# Tuning a minibinder against BolA

An arginine stood out on one helix of the target, BolA from Protostomia, because it met the starting binder through both a salt bridge and a hydrogen bond. Nearby lay a patch of leucines and a strand available for backbone pairing. The binder was a 73-residue miniprotein.

Target sequence: MPVLQSQVENKLRERLDPIFLKVEDFSDGCGFKYNIFIVSKQFEGQSLLQRQRLVNEILKEEMNDIHALTQKCVTPEQWEKMVAENPDLAKQDQVQKPSDSTKKCEFHQH

Starting binder: PNVKDVEDFYLLEAIIFKDKNNNVRAIVHFGIKMKSGKIFEMEREMSQEFAEKFRNGEMTDEEFKESMRKFLQ

The predicted pose of the binder on its target:
Amino acid sequence: MPVLQSQVENKLRERLDPIFLKVEDFSDGCGFKYNIFIVSKQFEGQSLLQRQRLVNEILKEEMNDIHALTQKCVTPEQWEKMVAENPDLAKQDQVQKPSDSTKKCEFHQH
Amino acid sequence: PNVKDVEDFYLLEAIIFKDKNNNVRAIVHFGIKMKSGKIFEMEREMSQEFAEKFRNGEMTDEEFKESMRKFLQ
Repeated sequence: MPVLQSQVENKLRERLDPIFLKVEDFSDGCGFKYNIFIVSKQFEGQSLLQRQRLVNEILKEEMNDIHALTQKCVTPEQWEKMVAENPDLAKQDQVQKPSDSTKKCEFHQH
Repeated sequence: PNVKDVEDFYLLEAIIFKDKNNNVRAIVHFGIKMKSGKIFEMEREMSQEFAEKFRNGEMTDEEFKESMRKFLQ
């Protein structure tokens, strides 16, 4: 149901102010199933248990309609390392590489 | 690993899901740090009571660690 996914995304954005958020729907007709990937500064200094506890508390109401949930919760520093190793991870919501996003720079023969 | 020699338990991954009777279930992959520094990992299905508290964001660090200790007794 599109409304449930929007509710999940809205609550995570409101409560965690994420730098990056991806909610992947892998439902198979037996209920809603989500993989959630969250990058937030609020995870700094927290263990994975603490991060997942916070997310589960935020989504407490939505959990009643979720049939399966996994989550990956990382800090901006962890995210930067991941993207540095594989820039394609952030392509869904990012601007082009800096060299591609600069104006027609000093050298215009792209 | 002997529970008396454990320094810490920590979460590595959890999957929360409902079975066909709509019961909440959880499978937890957790790490075990021994006082010697050696690391073990286990993956276990948890009790329904654990799964409910974990899903609702109500699981404390102490409750988590106590539940993991029970797998080593």

All structures and binding effects described here were predicted by computation, and none was measured.

In the starting model, the binder's first strand paired with the target, binder I16 and K18 making backbone hydrogen bonds to target L69 and H67. Binder L11, F54 and F64 gathered around target L49, while binder D61 and the backbone of M59 engaged the arginine, target R53. Each variant below carried swaps in the binder and was compared with the parent, the best design up to that point.

## 1. I16->V and D61->I

The short version for I16->V with D61->I: much worse predicted binding. Binder I16 had paired with target L69 through its backbone, which valine could also do in principle, but isoleucine could not replace the salt bridge from D61 to target R53. The lost charge was a plausible cause, though no reliable complex emerged to check it. The starting design remained the parent.

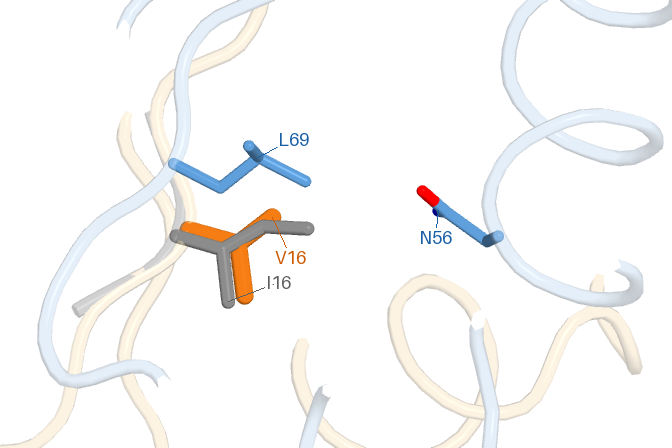
I16->V beside target N56 and L69, with the old side chain in gray, the new one in orange and target residues in blue. Here and below, any dashes link polar atoms that lie close in one sampled model; the text counts only contacts that most of the models share.

## 2. F54->L and R55->Y

In the computational screen, F54->L with R55->Y was predicted to weaken binding greatly. Binder F54 had rested against target L49, while R55 lay on target M63 and hydrogen-bonded to its backbone. Leucine offers less surface than phenylalanine, and tyrosine lacks arginine's flexible reach, so either swap may have hurt. The variant could not be placed with confidence and was dropped.

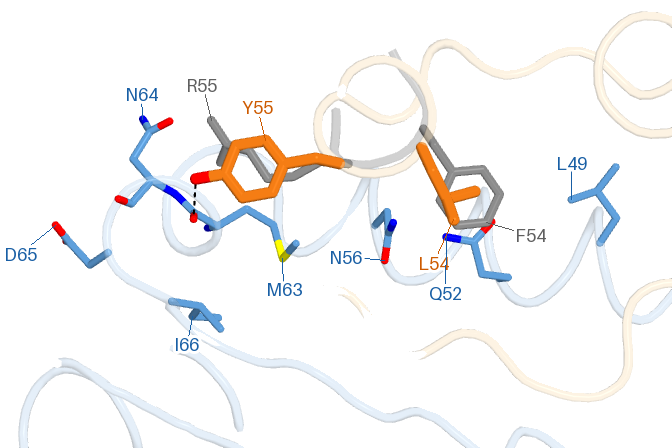
R55->Y and F54->L among target residues including L49, N56, M63 and N64.

## 3. R55->N and D61->E

With R55->N and D61->E, the modelled binder appeared to hold the target less tightly. Glutamate kept the charge that had attracted target R53 but lengthened the side chain, and asparagine was perhaps too short to reach target M63. The new contacts were uncertain, and neither swap was kept.

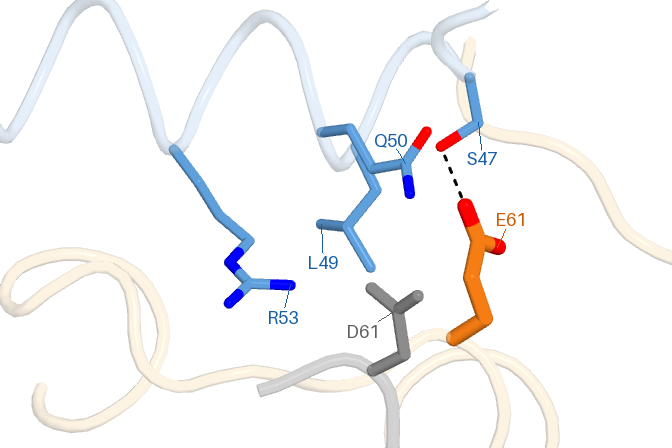
D61->E near target S47, L49, Q50 and R53.

## 4. R55->T and D61->Y

For R55->T with D61->Y, the computed result was a large loss of binding relative to the parent. Threonine is much shorter than the arginine that had reached target M63, and tyrosine offered target R53 no negative charge. Both were reasonable suspects, but there was no dependable bound structure to tell them apart. The parent stood.

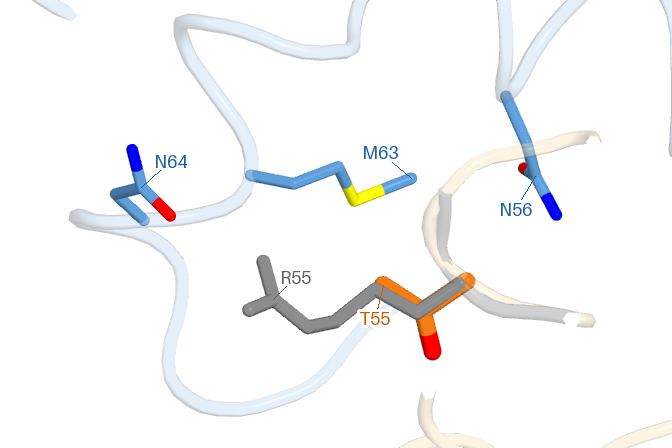
R55->T, overlaid on the parent's pose, with target N56, M63 and N64.

## 5. F17->W

The verdict on F17->W: binding was predicted to be far weaker. Binder F17 had sat against target A68, between the binder residues that paired with the target's backbone. A larger ring may have crowded that pairing, although the variant's placement was too uncertain to show a clash. Because this rejected swap came alone, the loss could be assigned to position 17.

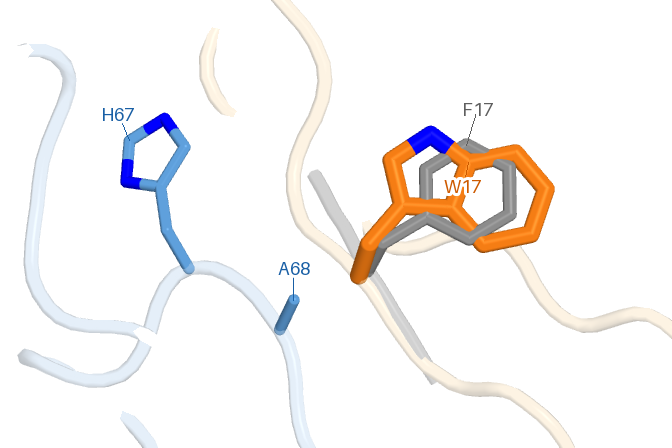
F17->W, superimposed on the parent's pose, beside target H67 and A68.

## 6. A14->N

The swap A14->N was predicted to weaken binding. Binder A14 had only grazed target Q52, L69 and T70, and the variant gave no trustworthy complex. Asparagine is larger and more polar, so it may have lacked either room or hydrogen-bond partners there. Alanine was retained.

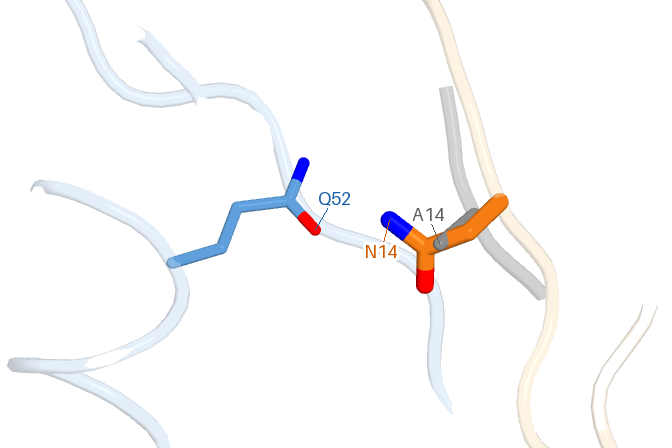
A14->N, laid onto the parent's pose, next to target Q52.

## 7. E13->D and S67->A

With E13->D and S67->A, the binder appeared in the prediction to grip the target much more tightly. Binder E13 had made no lasting contact, whereas the shorter D13 brushed target L48 and Q71. Position 67, in the binder's second helix, had no steady target contact before or after.

Such light contacts did not explain so large a gain. Alanine favors helices more than serine does and may have steadied the fold, or aspartate may have fitted better beside the target. Both swaps were carried into the new parent.

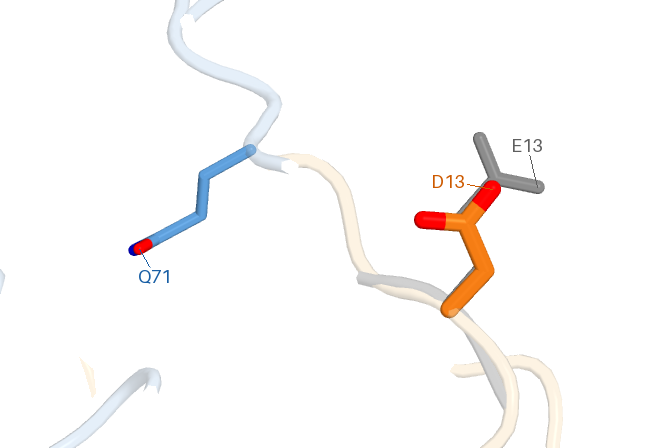
E13->D near target Q71, with the old binder laid onto the new pose.

## 8. F17->L and M59->W

Binding was computed for F17->L with M59->W, and it fell far below the parent's. Binder L17 still touched target A68. In the loop, W59 kept the backbone hydrogen bond to target R53 and added packing against target L49 and R53, but binder F54 lost its hold on L49. Tryptophan may have displaced a useful contact, or leucine may have covered A68 less well. The pair was discarded.

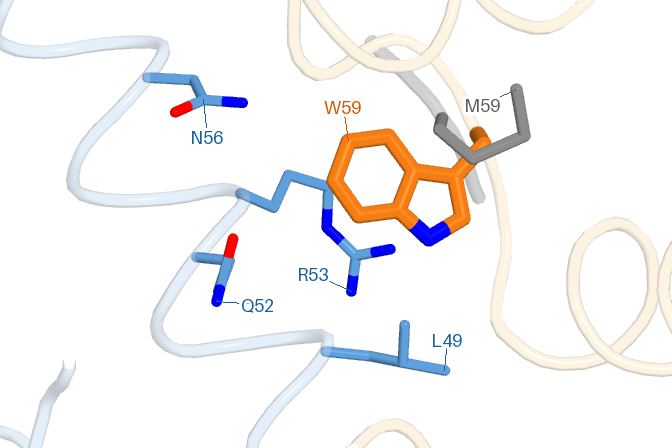
M59->W with target L49, Q52, R53 and N56.

## 9. D13->S and F17->V

In brief, D13->S with F17->V made predicted binding much worse. Serine removed the charge near target L48 and Q71, and valine replaced the ring on target A68 with a short, branched group. Valine generally suits strands, so lost surface seemed a likelier problem than strand formation, but no convincing pose was available to confirm it. The parent was unchanged.

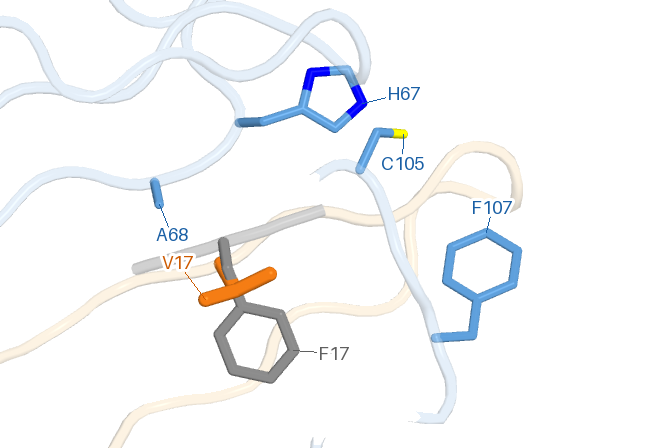
F17->V with target H67, A68, C105 and F107.

## 10. R55->I and G57->Q

The screen predicted that R55->I with G57->Q would weaken binding sharply. In this parent, binder R55 hydrogen-bonded to target N64 as well as the M63 backbone, which isoleucine's side chain cannot do. Binder G57 had skimmed target R53, N56 and E57, and its loop may have needed glycine's flexibility. The bound arrangement was unresolved, and both swaps were left behind.

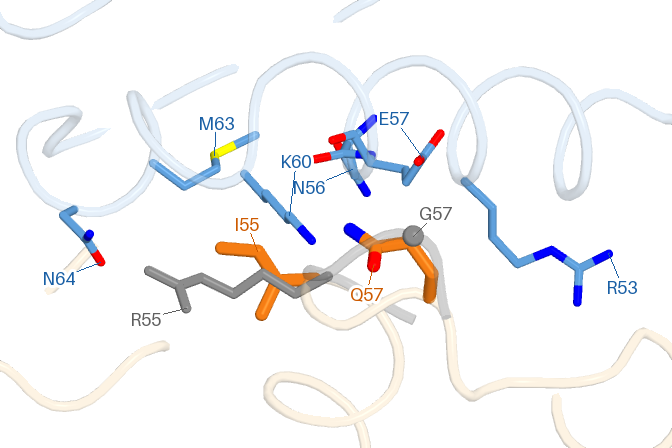
G57->Q and R55->I facing target R53, N56, E57, K60, M63 and N64.

## 11. L12->K

With L12->K, the modelled binder appeared to bind about as tightly as before. Leucine and lysine alike made only glancing contact with target L48. Neighboring side chains in a strand point opposite ways, so binder position 12 probably faced away from the patch covered by L11. With no clear gain, the parent kept leucine.

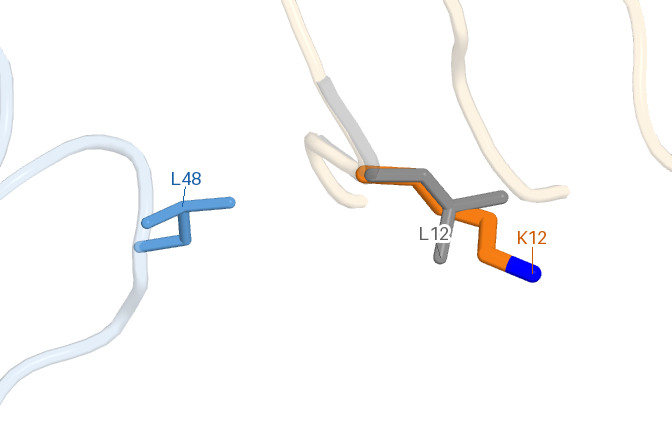
L12->K beside target L48.

## 12. L11->Y and F64->Y

For L11->Y with F64->Y, predicted binding showed a loss relative to the parent. Binder Y11 still lay against target L48, L49 and Q52, and Y64 against L49. Binder F54 even gained packing and a backbone hydrogen bond with target Q52, and R55 gained a backbone hydrogen bond to target N56.

The contacts therefore did not account for the loss. One possibility was that the new hydroxyl groups were costly to bury beside leucines. The variant was set aside.

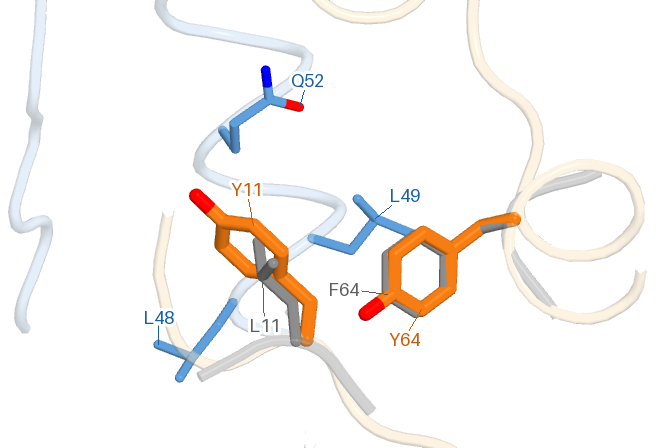
L11->Y and F64->Y around target L48, L49 and Q52.

## 13. F17->S and R55->Y

The short version for F17->S with R55->Y: a steep drop in predicted binding. Serine offered little nonpolar surface to target A68, and tyrosine was unlikely to reproduce arginine's bonds to target M63 and N64. No reliable complex was found, so the damage could not be traced to either swap. The parent carried on.

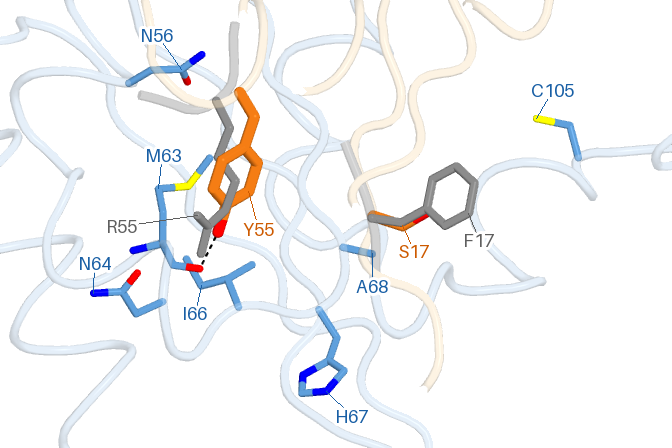
R55->Y and F17->S with target residues including M63, N64, H67 and A68.

## 14. D13->E and R55->P

Together, D13->E and R55->P were predicted to weaken binding severely. The first restored the original glutamate. The second removed the side chain that had engaged target M63 and N64 and put proline, which lacks a backbone amide hydrogen, into the binder's first helix. With that complication and no settled pose, this rejected variant could not isolate the role of position 13.

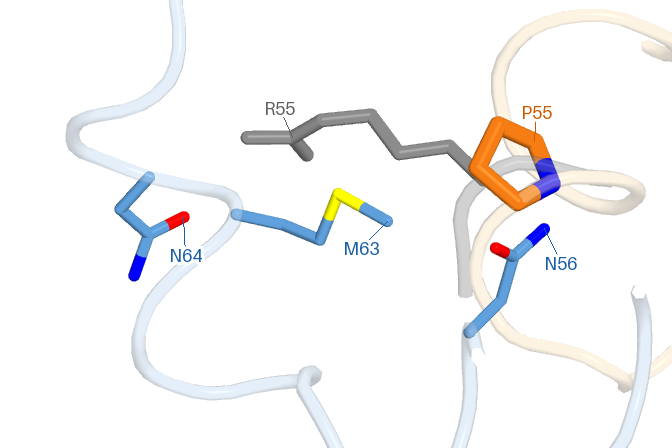
R55->P, overlaid on the parent's pose, near target N56, M63 and N64.

## 15. L11->I and R55->H

With L11->I and R55->H, the binder was expected to bind far less tightly. Isoleucine branches closer to the backbone than leucine, which may have spoiled the fit against target L48, L49 and Q52. Histidine is shorter than arginine and mostly neutral, so it may have missed target M63 and N64. The new geometry remained doubtful, and neither swap survived.

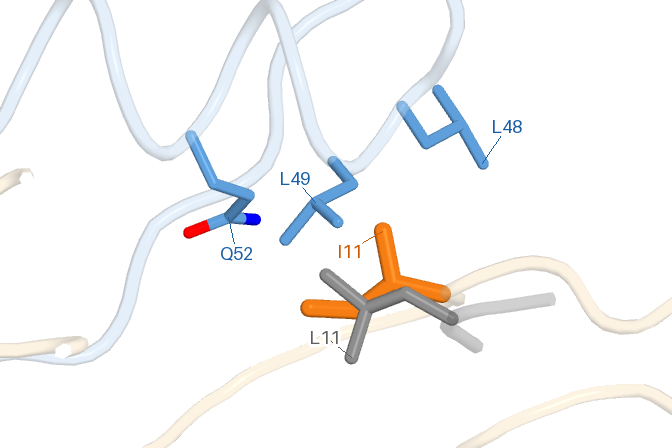
L11->I beside target L48, L49 and Q52.

## 16. H29->E

Binding was computed for H29->E, and the result was a gain over the parent. Position 29, on the binder's second strand, made no persistent target contact with either side chain. Elsewhere, however, binder D13 formed a salt bridge with target K72. The effect thus seemed indirect: glutamate may have nudged D13 toward the lysine, or made that region more attractive to positive charge. This variant became the parent.

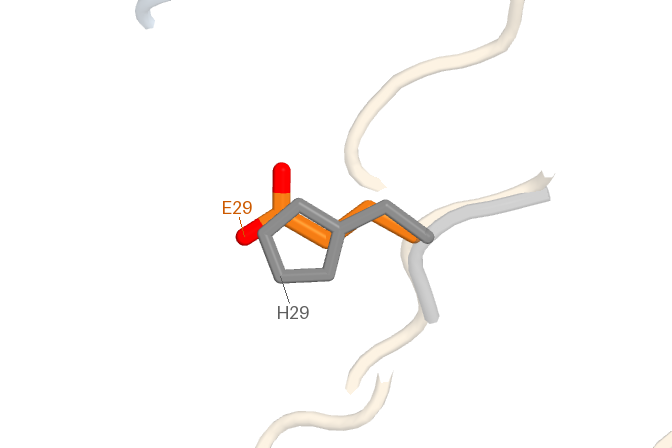
H29->E, with no target residue close enough to be drawn.

## 17. F71->V

The summary for F71->V: no real change in predicted binding. Neither side chain at this position in the binder's second helix engaged the target steadily. A salt bridge appeared between binder E58 and target K60 without an evident net benefit, perhaps because exposed ion pairs compete with water. The parent kept F71.

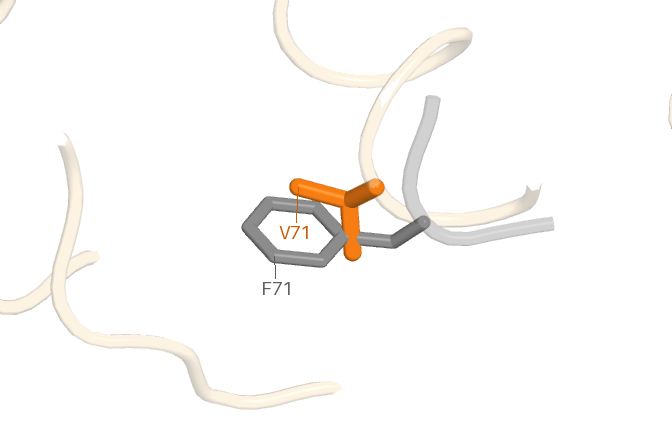
F71->V, with no target residue near enough to appear.

## 18. L12->H and F64->V

In the screen, L12->H with F64->V was predicted to weaken binding greatly. Binder L12 had only brushed target L48 and had already tolerated lysine, whereas F64 had pressed against target L49. Shrinking F64 was thus the likelier cause, although it was not tested alone and the variant had no dependable pose. Both swaps were rejected.

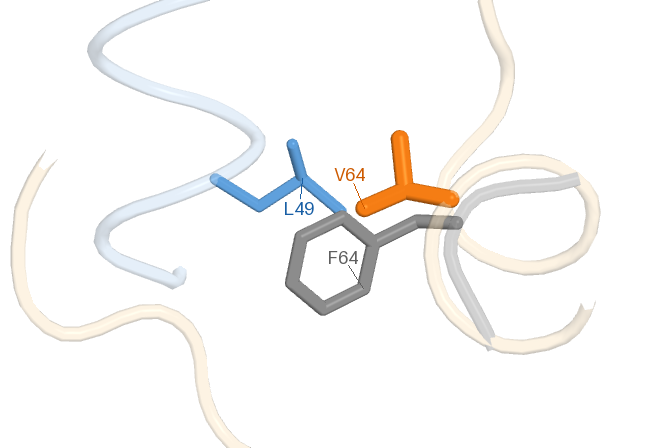
F64->V next to target L49.

## What BolA wants from a binder

The best design was variant 16, carrying E13->D, H29->E and S67->A. It was predicted to bind far better than the start, with a confidently modelled interface.

Final binder: PNVKDVEDFYLLDAIIFKDKNNNVRAIVEFGIKMKSGKIFEMEREMSQEFAEKFRNGEMTDEEFKEAMRKFLQ

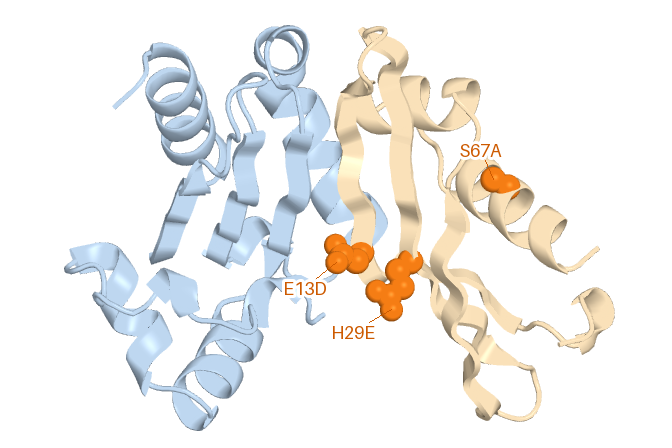
The final complex, with the target in pale blue, the binder in pale orange and side chains that differ from the start as orange spheres.

The predictions favored a binder strand paired through the backbones of I16 and K18 with target L69 and H67, with binder I15 against target T70 and F17 against target A68. Phenylalanine looked best at position 17: tryptophan lost on its own, and smaller residues lost alongside other swaps. At binder position 14, small alanine was preferred to asparagine.

Around target L49, the predictions favored nonpolar L11, F54 and F64 on the binder. Nearby, they favored a long arginine at binder position 55 for target M63, and aspartate at 61 for target R53, which also bonded to the backbone of binder M59. Every variant that altered these residues fared worse, though always with two swaps at once. That argued for caution about shrinking the nonpolar side chains, adding hydroxyls or bulk near the target's leucines, or replacing either charged residue.

The predicted gains came from outside this core. The favored design had a short acid at binder position 13 within reach of target K72, glutamate at 29 and alanine at 67, with the main contact residues left in place.